Engineer: This site asks one surface to do two jobs. The target offers greasy helix side chains, leucines above all, but sets arginines and acidic residues among them, with strand backbone alongside. A binder has to fill the greasy parts without stranding a charge. The target is a NIPSNAP domain-containing protein from Pseudonocardiaceae, and the binder is an antibody Fv. H: and L: mark its heavy and light chains, and each chain is numbered sequentially.

Target sequence: MEFRCIKVRLHPGRRARAVEWMRSFGERYSEAVEAMNNNGLRHEVVFLGSDADGDYLLMMQASDDFAATTRAFLNSTLPIDREALAVLDDIGERGQELPVLVQLHANE

Starting design: VH: EVQLLESGGGLVQPGGSLRLSCAASGLTEYLQIMTWVRQAPGKGLEWVSGIRLRDGKTYYADSVKGRFTISRDNSKNTLYLQMNSLRAEDTAVYYCAKVFLFTNFFEYWGQGTLVTVSS VL: DIQMTQSPSSLSASVGDRVTITCRSSQGIEISLAWYQQKPEKAPQSLIYAASRLSSGVPSRFSGSGSGTDFTLTISNLQPEDFATYYCQQTLSSPPTFGGGTKVEIK

The two are predicted to dock like this:
């Protein structure tokens, strides 16, 4: 299992839209899980941050094959995925992958 | 599968104009940025211009700003580069490229079209 | 603009060799680095992004490493189809900028 973190810089004024979009997954949880199963995304945690240049999301993701996951997401016909693509295209200014410094897993 | 095919290159005199085309297929609806990258004979790669397909926002290298215009025809998935006030240093193979998401990584490239600017 | 410097400008190697190409940025770019392969009279092809992630269809004998300002492309078990020119590129900021290239030639 591989991990990545994508920093998505938001366009000015798009913080509220980003938050509302993220909250919608709670209401559509089973639909979101179906989408994740279809593209192979195993885990996703999204953080909201700010700095002098504005707002951003940190999207921490886990997959066994990110190339396949990304391709399946971009080509998905599931309504929740089409909506996610449209929102990202609207609110996201640029994306940058951040380095993974350490990956630790506790034993059971 | 993304496929990109450039055309419109040729021989032109300094000060002249030329319009390049890139026929694109296999693009998805969202997160599509298209670019032009050039390579002078025997030299390295230089980014020229980009366009974000959904909102039409354009970007230019300082070396071409004010002389080149990137545009597109939505109905035909065709990207254009209008080149005006051409100079000898604009001589290059011009590649059409598709950016990965909204990064600066050029995931797919066309085969290129040669522009020669000489008297 | 962020300047990218590649080393060496060329190298000679034999099939089966392990080769290493380096790339240095003029300022920190974390892992925002890509590698491209260009064969004679052909377009560049994407090889690696985010310093170490292989593009689709790229053989596992290619690997990338580095973070910050110093980056390495390694080709293990060099094959006949790997003789080409390799370019690095920073993907952090506009304008995106490329290294000068490294030509890998048959010995």
């Amino acid at each position: 299992m591989e991990f990545r973190c994508i920093k998505v810089r938001l366009h000015p004024g798009r913080r509220a839209r980003a938050v509302e979009w993220m909250r919608s997954f709670g209401e559509r949880y089973s639909e979101a899980v179906e989408a994740m199963n279809n593209n192979g995304l195993r885990h996703e945690v999204v953080f909201l941050g700010s700095d002098a240049d504005g707002d951003y999301l940190l999207m921490m993701q886990a997959s066994d094959d990110f190339a396949a996951t990304t391709r399946a997401f971009l080509n998905s016909t599931l309504p929740i995925d089409r909506e996610a693509l449209a929102v990202l295209d609207d609110i996201g200014e640029r994306g940058q992958e951040l380095p993974v410094l350490v990956q630790l897993h506790a034993n059971e | 599968e993304v496929q990109l095919l450039e055309s419109g290159g040729g021989l032109v005199q300094p000060g002249g104009s030329l319009r390049l085309s890139c026929a694109a297929s296999g693009l998805t609806e969202y997160l599509q940025i298209m670019t032009w990258v050039r390579q002078a004979p025997g030299k390295g790669l230089e980014w020229v211009s980009g366009i974000r397909l959904r909102d039409g926002k354009t970007y230019y290298a300082d070396s071409v700003k004010g002389r080149f215009t990137i545009s597109r025809d939505n109905s035909k998935n065709t990207l254009y580069l209008q080149m005006n006030s051409l100079r000898a240093e604009d001589t290059a193979v011009y590649y059409c490229a598709k950016v990965f998401l909204f990064t600066n990584f050029f995931e797919y490239w066309g085969q290129g079209t040669l522009v020669t600017v000489s008297s | 603009d962020i300047q990218m410097t590649q080393s060496p400008s060329s190298l000679s190697a034999s099939v089966g060799d392990r080769v290493t190409i380096t790339c240095r940025s003029s300022q920190g770019i974390e892992i925002s680095l890509a590698w491209y392969q260009q064969k004679p009279e052909k377009a560049p092809q994407s090889l690696i992004y985010a310093a170490s992630r292989l593009s689709s269809g790229v053989p596992s004998r290619f690997s990338g490493s580095g973070s910050g300002t110093d980056f390495t492309l390694t080709i293990s078990n060099l094959q006949p189809e790997d003789f080409a020119t390799y370019y690095c590129q920073q993907t952090l900021s506009s304008p995106p900028t490329f290294g000068g290239g490294t030509k890998v030639e048959i010995k």

Analyst: Every structure and binding effect we discuss is a model's prediction, not a laboratory finding.

Engineer: Take H: leucine 101 to isoleucine in CDR-H3, with L: proline 96 to arginine in CDR-L3. How is this double mutant predicted to fare against the starting design?

Analyst: It is predicted to fare better, so it becomes the incumbent. H:Leu101 packs against target Leu74. H:Ile101 instead forms a backbone-to-backbone hydrogen bond with target Gly95, and the whole pose shifts. Residue L:96 has no steady target contact before or after. The new bond may help, but the two replacements are not separated.

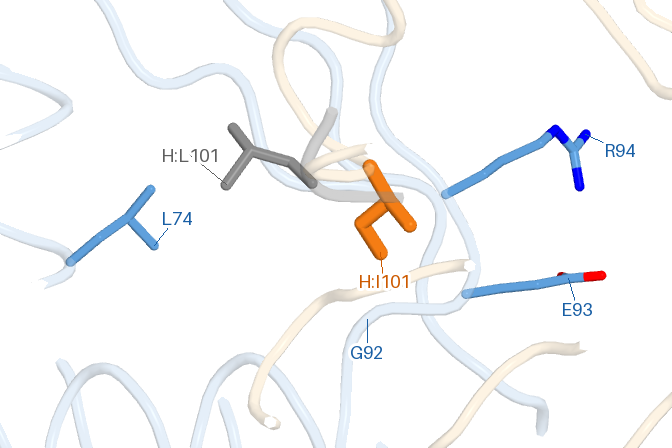
H: leucine 101 to isoleucine, old side chain gray and new one orange, with target Leu74, Gly92, Glu93 and Arg94 in blue. The close-ups each come from a single predicted structure, whose polar contacts are dashed; only those that persist from model to model count as bonds in the text.

Engineer: Next is H: leucine 31 to isoleucine, in CDR-H1. What is predicted to happen to binding?

Analyst: Binding is predicted to decrease, by a large margin, and the incumbent stays. H:Leu31 packs on target Leu88 and Asp89, and its backbone hydrogen-bonds to Asp89. H:Ile31 keeps none of this, and nearby H:Arg52 loses its salt bridge with Asp89. The two side chains are equally greasy and equal in size, so the likely difference is shape.

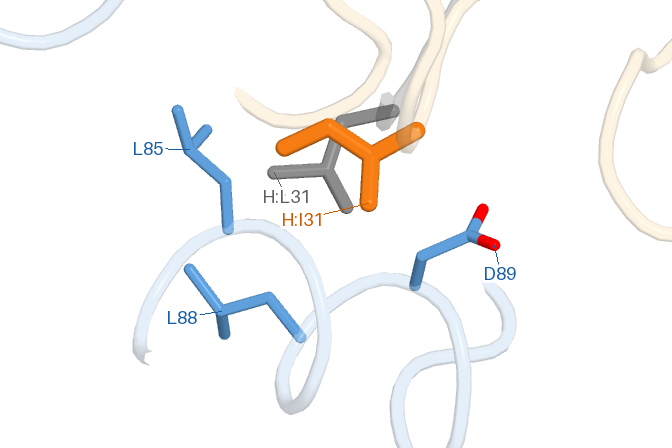
H: leucine 31 to isoleucine, with target Leu85, Leu88 and Asp89.

Engineer: H:Phe102, in CDR-H3, sits against target Ile6, Val8 and Leu88. Is phenylalanine 102 to tyrosine predicted to be bad news for binding?

Analyst: Yes, bad news: the mutant is predicted worse and is dropped. H:Tyr102 gains hydrogen bonds to the backbone of target Leu88 and Gly92 and touches Arg94 and Gly95, but it gives up Ile6. A plausible reason is that the added hydroxyl is polar, whereas this part of the target is greasy.

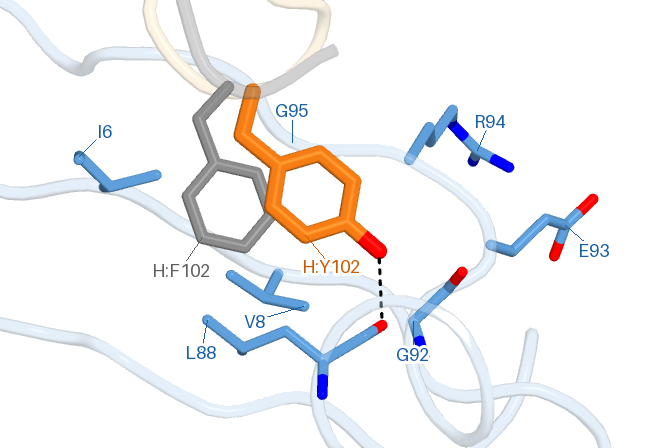
H: phenylalanine 102 to tyrosine, with target Ile6, Val8, Leu88, Gly92, Glu93, Arg94 and Gly95.

Engineer: Say we engineer L: tyrosine 49 to proline, a framework position beside CDR-L2. Predicted gain, loss, or no real change?

Analyst: A large predicted loss, so the incumbent stands. L:Tyr49 makes only light contact with target Phe66, Ala67 and Glu97, and L:Pro49 makes none that lasts. L:Arg53 also loses its salt bridge with Glu2 and its hydrogen bond to the backbone of Phe3. Losing the aromatic ring may matter, though such light contacts hardly account for so large a drop.

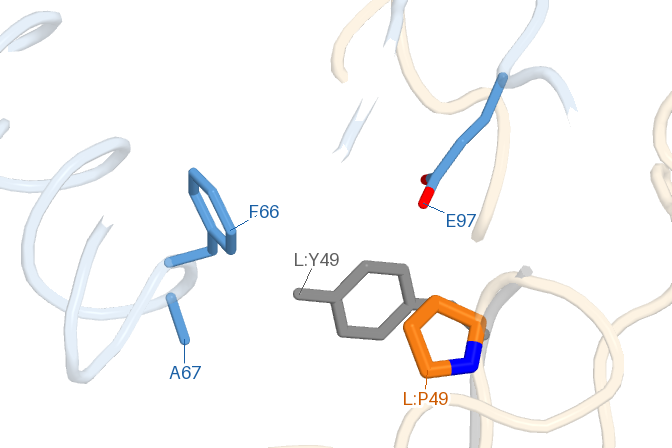
L: tyrosine 49 to proline, with target Phe66, Ala67 and Glu97.

Engineer: Back to CDR-H1, with H: leucine 31 to tyrosine, plus L: serine 56 to alanine in CDR-L2. Is this predicted to be the better binder?

Analyst: No, it is predicted far worse, and it is not kept. H:Tyr31 only grazes target Asp89, where H:Leu31 packs on Leu88 and Asp89 and bonds through its backbone. L:Ala56 keeps the same faint contact with Ala67 and Arg71 that L:Ser56 has. Tyrosine's bulk may suit this spot poorly, but the pair is not separated.

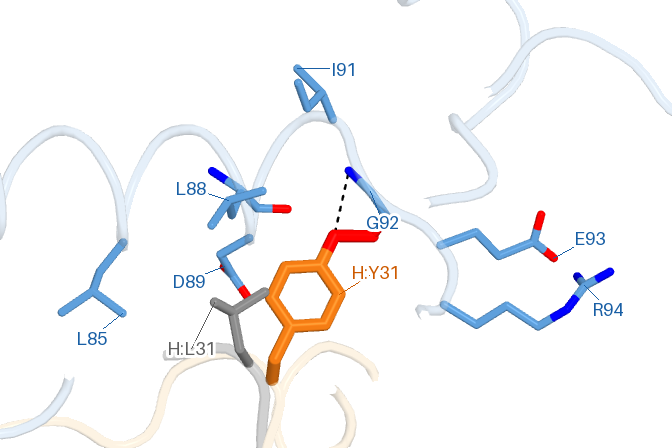
H: leucine 31 to tyrosine, with target Leu85, Leu88, Asp89, Ile91, Gly92, Glu93 and Arg94.

Engineer: Now H: isoleucine 101 back to leucine, together with L: glutamate 30 to aspartate in CDR-L1. How well is this binder expected to bind?

Analyst: Probably less well than before, so the incumbent remains. H:Leu101 lightly touches target Gly92 through Gly95 but lacks the backbone bond to Gly95 that H:Ile101 makes. L:Asp30 keeps the hydrogen bond to Gln96, as its unchanged charge would allow. The lost backbone bond is the clearer suspect, not a proven cause.

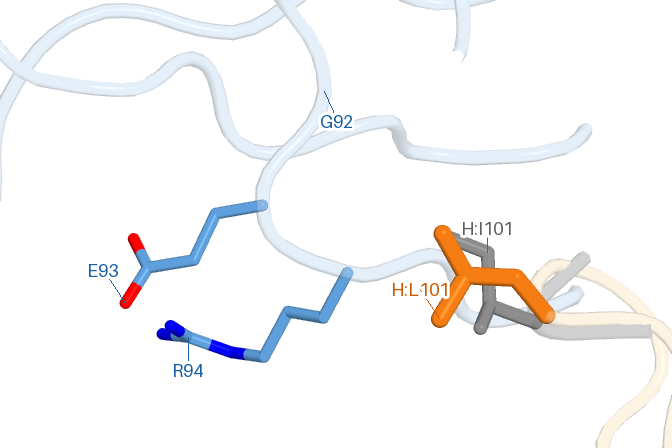
H: isoleucine 101 to leucine, with target Gly92, Glu93 and Arg94.

Engineer: The same H: isoleucine 101 to leucine, now with L: serine 55 to alanine in CDR-L2. How is it predicted to fare against the incumbent?

Analyst: It is predicted to fare worse and is set aside. H:Leu101 packs on target Arg94, again without the backbone bond to Gly95. H:Arg54 also loses its hydrogen bond to the backbone of Asp89. Residue 55 of the light chain has no steady contact either way. Leucine 101 is shared by both losing pairs, which adds to the suspicion without isolating it.

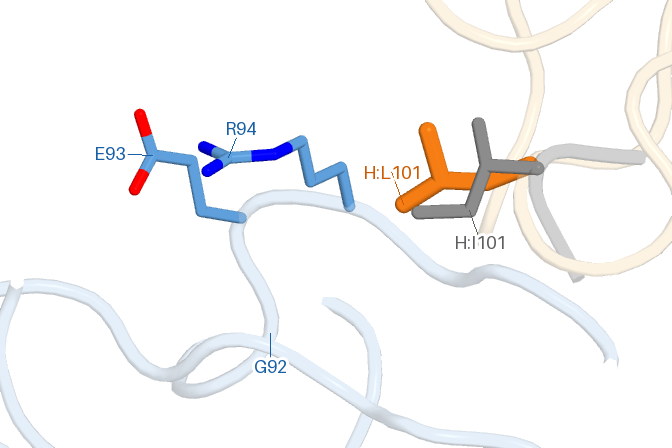
H: isoleucine 101 to leucine, with target Gly92, Glu93 and Arg94.

Engineer: Next, H: phenylalanine 102 to tyrosine combined with L: tyrosine 49 to tryptophan. What is predicted to happen to binding?

Analyst: Binding is predicted to decrease, and the incumbent holds. H:Tyr102 again loses target Ile6 while hydrogen-bonding to the backbone of Leu88. L:Trp49 packs on Phe66 and Ala67 more firmly than tyrosine does. Since tyrosine 102 is also predicted worse alone, it may drive the result; tryptophan 49 remains unjudged.

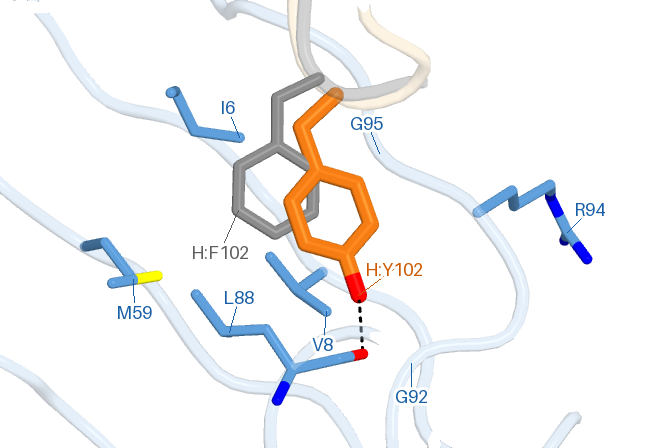
H: phenylalanine 102 to tyrosine, with target Ile6, Val8, Met59, Leu88, Gly92, Arg94 and Gly95.

Engineer: H: threonine 28 to isoleucine in CDR-H1, with H: asparagine 104 to leucine in CDR-H3. Is this pair predicted to be bad news?

Analyst: Yes, very bad news, and neither replacement is carried forward. H:Ile28 still packs on target Leu74, as threonine does. H:Asn104 hydrogen-bonds to the backbone of Gly95, and H:Leu104 has no steady contact. Leucine's side chain cannot form that bond, so position 104 is the likelier culprit, though untested alone.

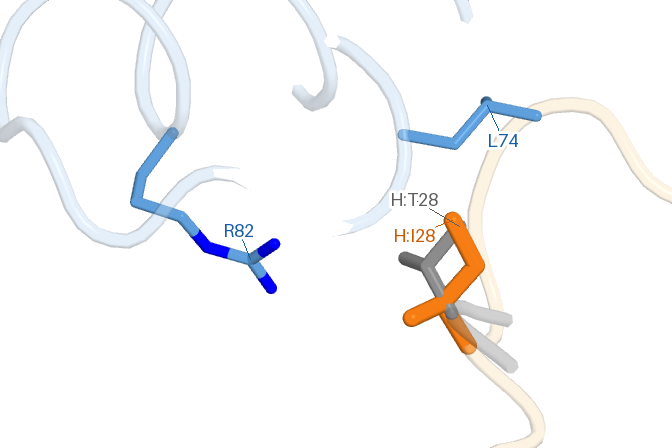
H: threonine 28 to isoleucine, with target Leu74 and Arg82.

Engineer: Say we engineer H: phenylalanine 100 to tyrosine in CDR-H3 and L: serine 52 to tyrosine in CDR-L2. Predicted gain, loss, or no real change?

Analyst: A predicted gain, and this mutant is the new incumbent. H:Tyr100 packs on target Thr70 and Leu74, just as phenylalanine does. L:Ser52 has no steady contact, while L:Tyr52 grazes Glu97. These small differences do not explain the gain, nor show which replacement earns it.

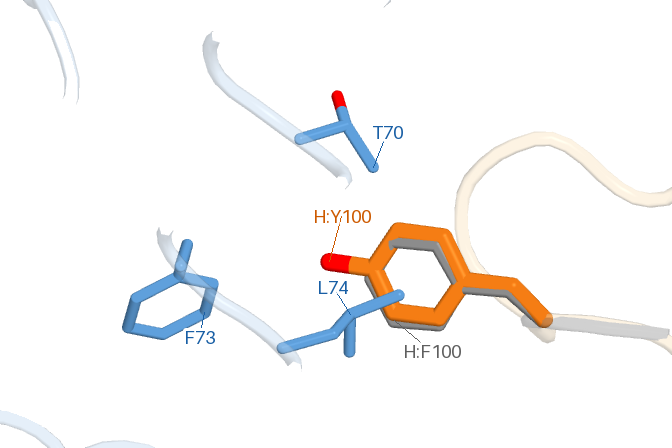
H: phenylalanine 100 to tyrosine, with target Thr70, Phe73 and Leu74.

Engineer: L: proline 95 to serine, in CDR-L3. Is it predicted to be the better binder?

Analyst: No, it is predicted comparable, so the incumbent is left as it is. Neither L:Pro95 nor L:Ser95 makes a steady target contact, which fits the flat result.

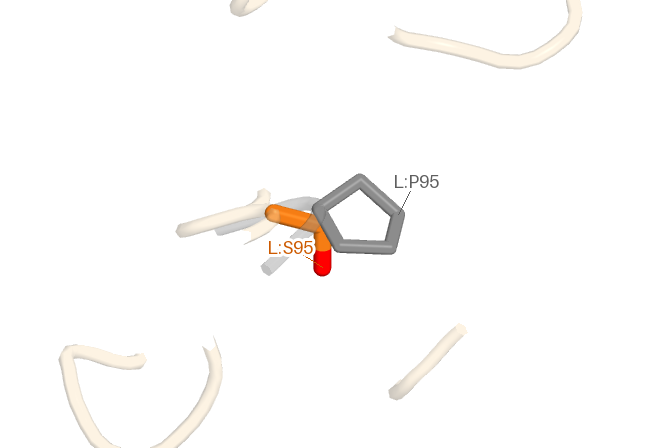
L: proline 95 to serine, with no target residue close enough to be drawn.

Engineer: H: arginine 52 to lysine in CDR-H2, with H: tyrosine 100 to asparagine in CDR-H3. How well is this one expected to bind?

Analyst: Probably less well than before, and it is dropped. H:Arg52 has a salt bridge with target Asp89 and hydrogen bonds to the backbone of Asp89, Gly92 and Glu93; H:Lys52 keeps only the one to Gly92. H:Asn100 loses Thr70 and Leu74, perhaps because it is small and polar. Either change could cost binding.

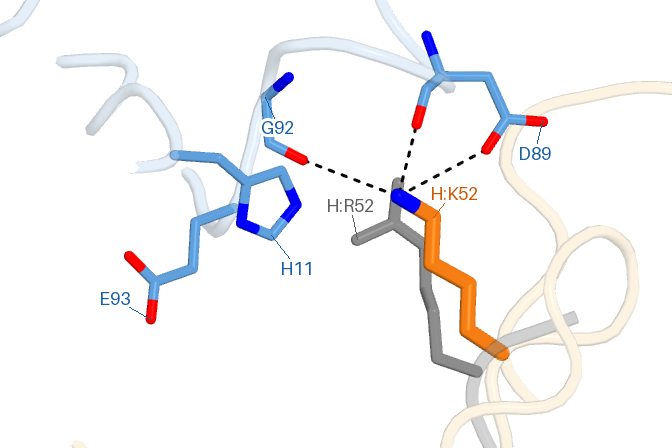
H: arginine 52 to lysine, with target His11, Asp89, Gly92 and Glu93.

Engineer: H: threonine 28 to serine with H: phenylalanine 102 to leucine. How is this mutant predicted to fare against the incumbent?

Analyst: It is predicted to fare worse, and the incumbent stays. H:Leu102 still packs on target Ile6 and Val8 but loses Leu88, plausibly because it lacks the ring's size. H:Ser28 only brushes Leu74, where threonine packs. The two effects are not separated.

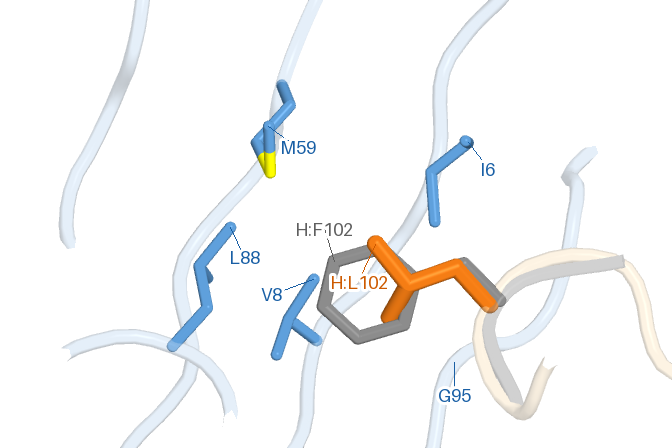
H: phenylalanine 102 to leucine, with target Ile6, Val8, Met59, Leu88 and Gly95.

Engineer: H: aspartate 55 to serine, in CDR-H2. What is predicted to happen to binding?

Analyst: Binding is predicted to increase, so serine 55 joins the incumbent. Neither residue has a steady target contact, so the contacts do not explain it. One possibility is charge: the replacement removes a negative charge from the loop whose arginines engage target Asp89.

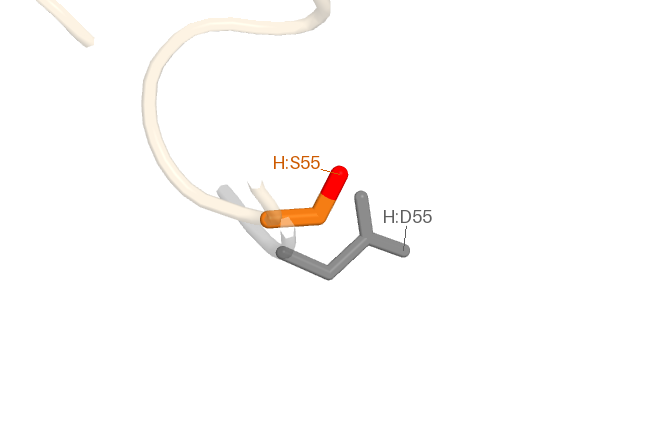
H: aspartate 55 to serine, with no target residue close enough to be drawn.

Engineer: H: leucine 31 to tyrosine again, this time with L: isoleucine 31 to methionine in CDR-L1. Is this predicted to be bad news?

Analyst: Yes, it is predicted far worse, and the incumbent is unchanged. H:Tyr31 actually touches more of the target here: Leu74, Leu85, Leu88 and Asp89, with hydrogen bonds to the backbone of Ala84 and Leu85. L:Met31 keeps Pro99 but loses Glu97 and Leu98. The contacts do not explain the size of the drop, and the pair is not separated.

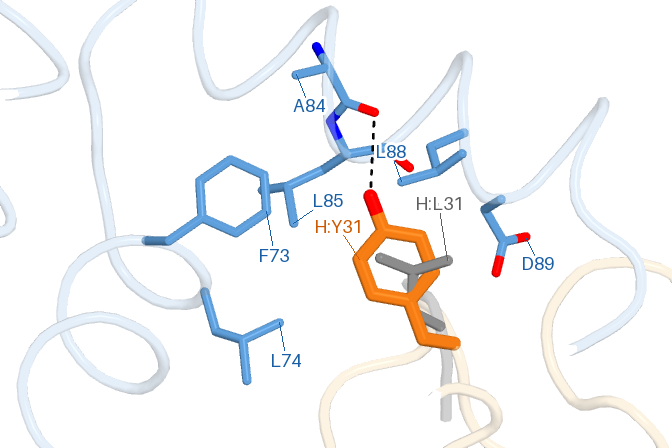
H: leucine 31 to tyrosine, with target Phe73, Leu74, Ala84, Leu85, Leu88 and Asp89.

Engineer: Which design stands at the end?

Analyst: The incumbent with serine at H:55, predicted far better than the start. It carries H:Ser55, H:Tyr100, H:Ile101, L:Tyr52 and L:Arg96.

Final design: VH: EVQLLESGGGLVQPGGSLRLSCAASGLTEYLQIMTWVRQAPGKGLEWVSGIRLRSGKTYYADSVKGRFTISRDNSKNTLYLQMNSLRAEDTAVYYCAKVYIFTNFFEYWGQGTLVTVSS VL: DIQMTQSPSSLSASVGDRVTITCRSSQGIEISLAWYQQKPEKAPQSLIYAAYRLSSGVPSRFSGSGSGTDFTLTISNLQPEDFATYYCQQTLSSPRTFGGGTKVEIK

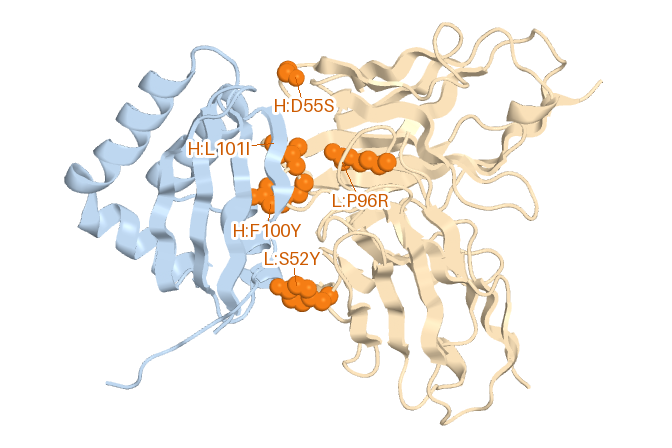
The whole final complex, target pale blue and binder pale orange, with side chains that differ from the start as orange spheres.

Engineer: So what does this target want from a binder?

Analyst: The predictions favor a greasy core from the heavy chain. Position H:31 wants leucine: isoleucine fails alone, and tyrosine fails in both pairings. H:102 wants phenylalanine, large and without a polar group; tyrosine fails alone, and leucine fails alongside another change. H:100 seems to want an aromatic ring against Thr70 and Leu74, though its evidence comes only from pairs.

Around that core, the predictions favor polar partners matched to the target. H:Arg52 and H:Arg54 answer Asp89, and L:Arg53 answers Glu2 and Glu97. H:Asn104 bonds to the backbone of Gly95, as does the backbone of H:Ile101. Of these, only positions 52, 101 and 104 were changed, always in company. On the light chain, L:Tyr49 should not become proline, while L:95 tolerates serine.

What to avoid is a polar group in the greasy pocket, a lost charge partner, and trust in contact counts: tyrosine at H:31 can touch more and still be predicted far worse.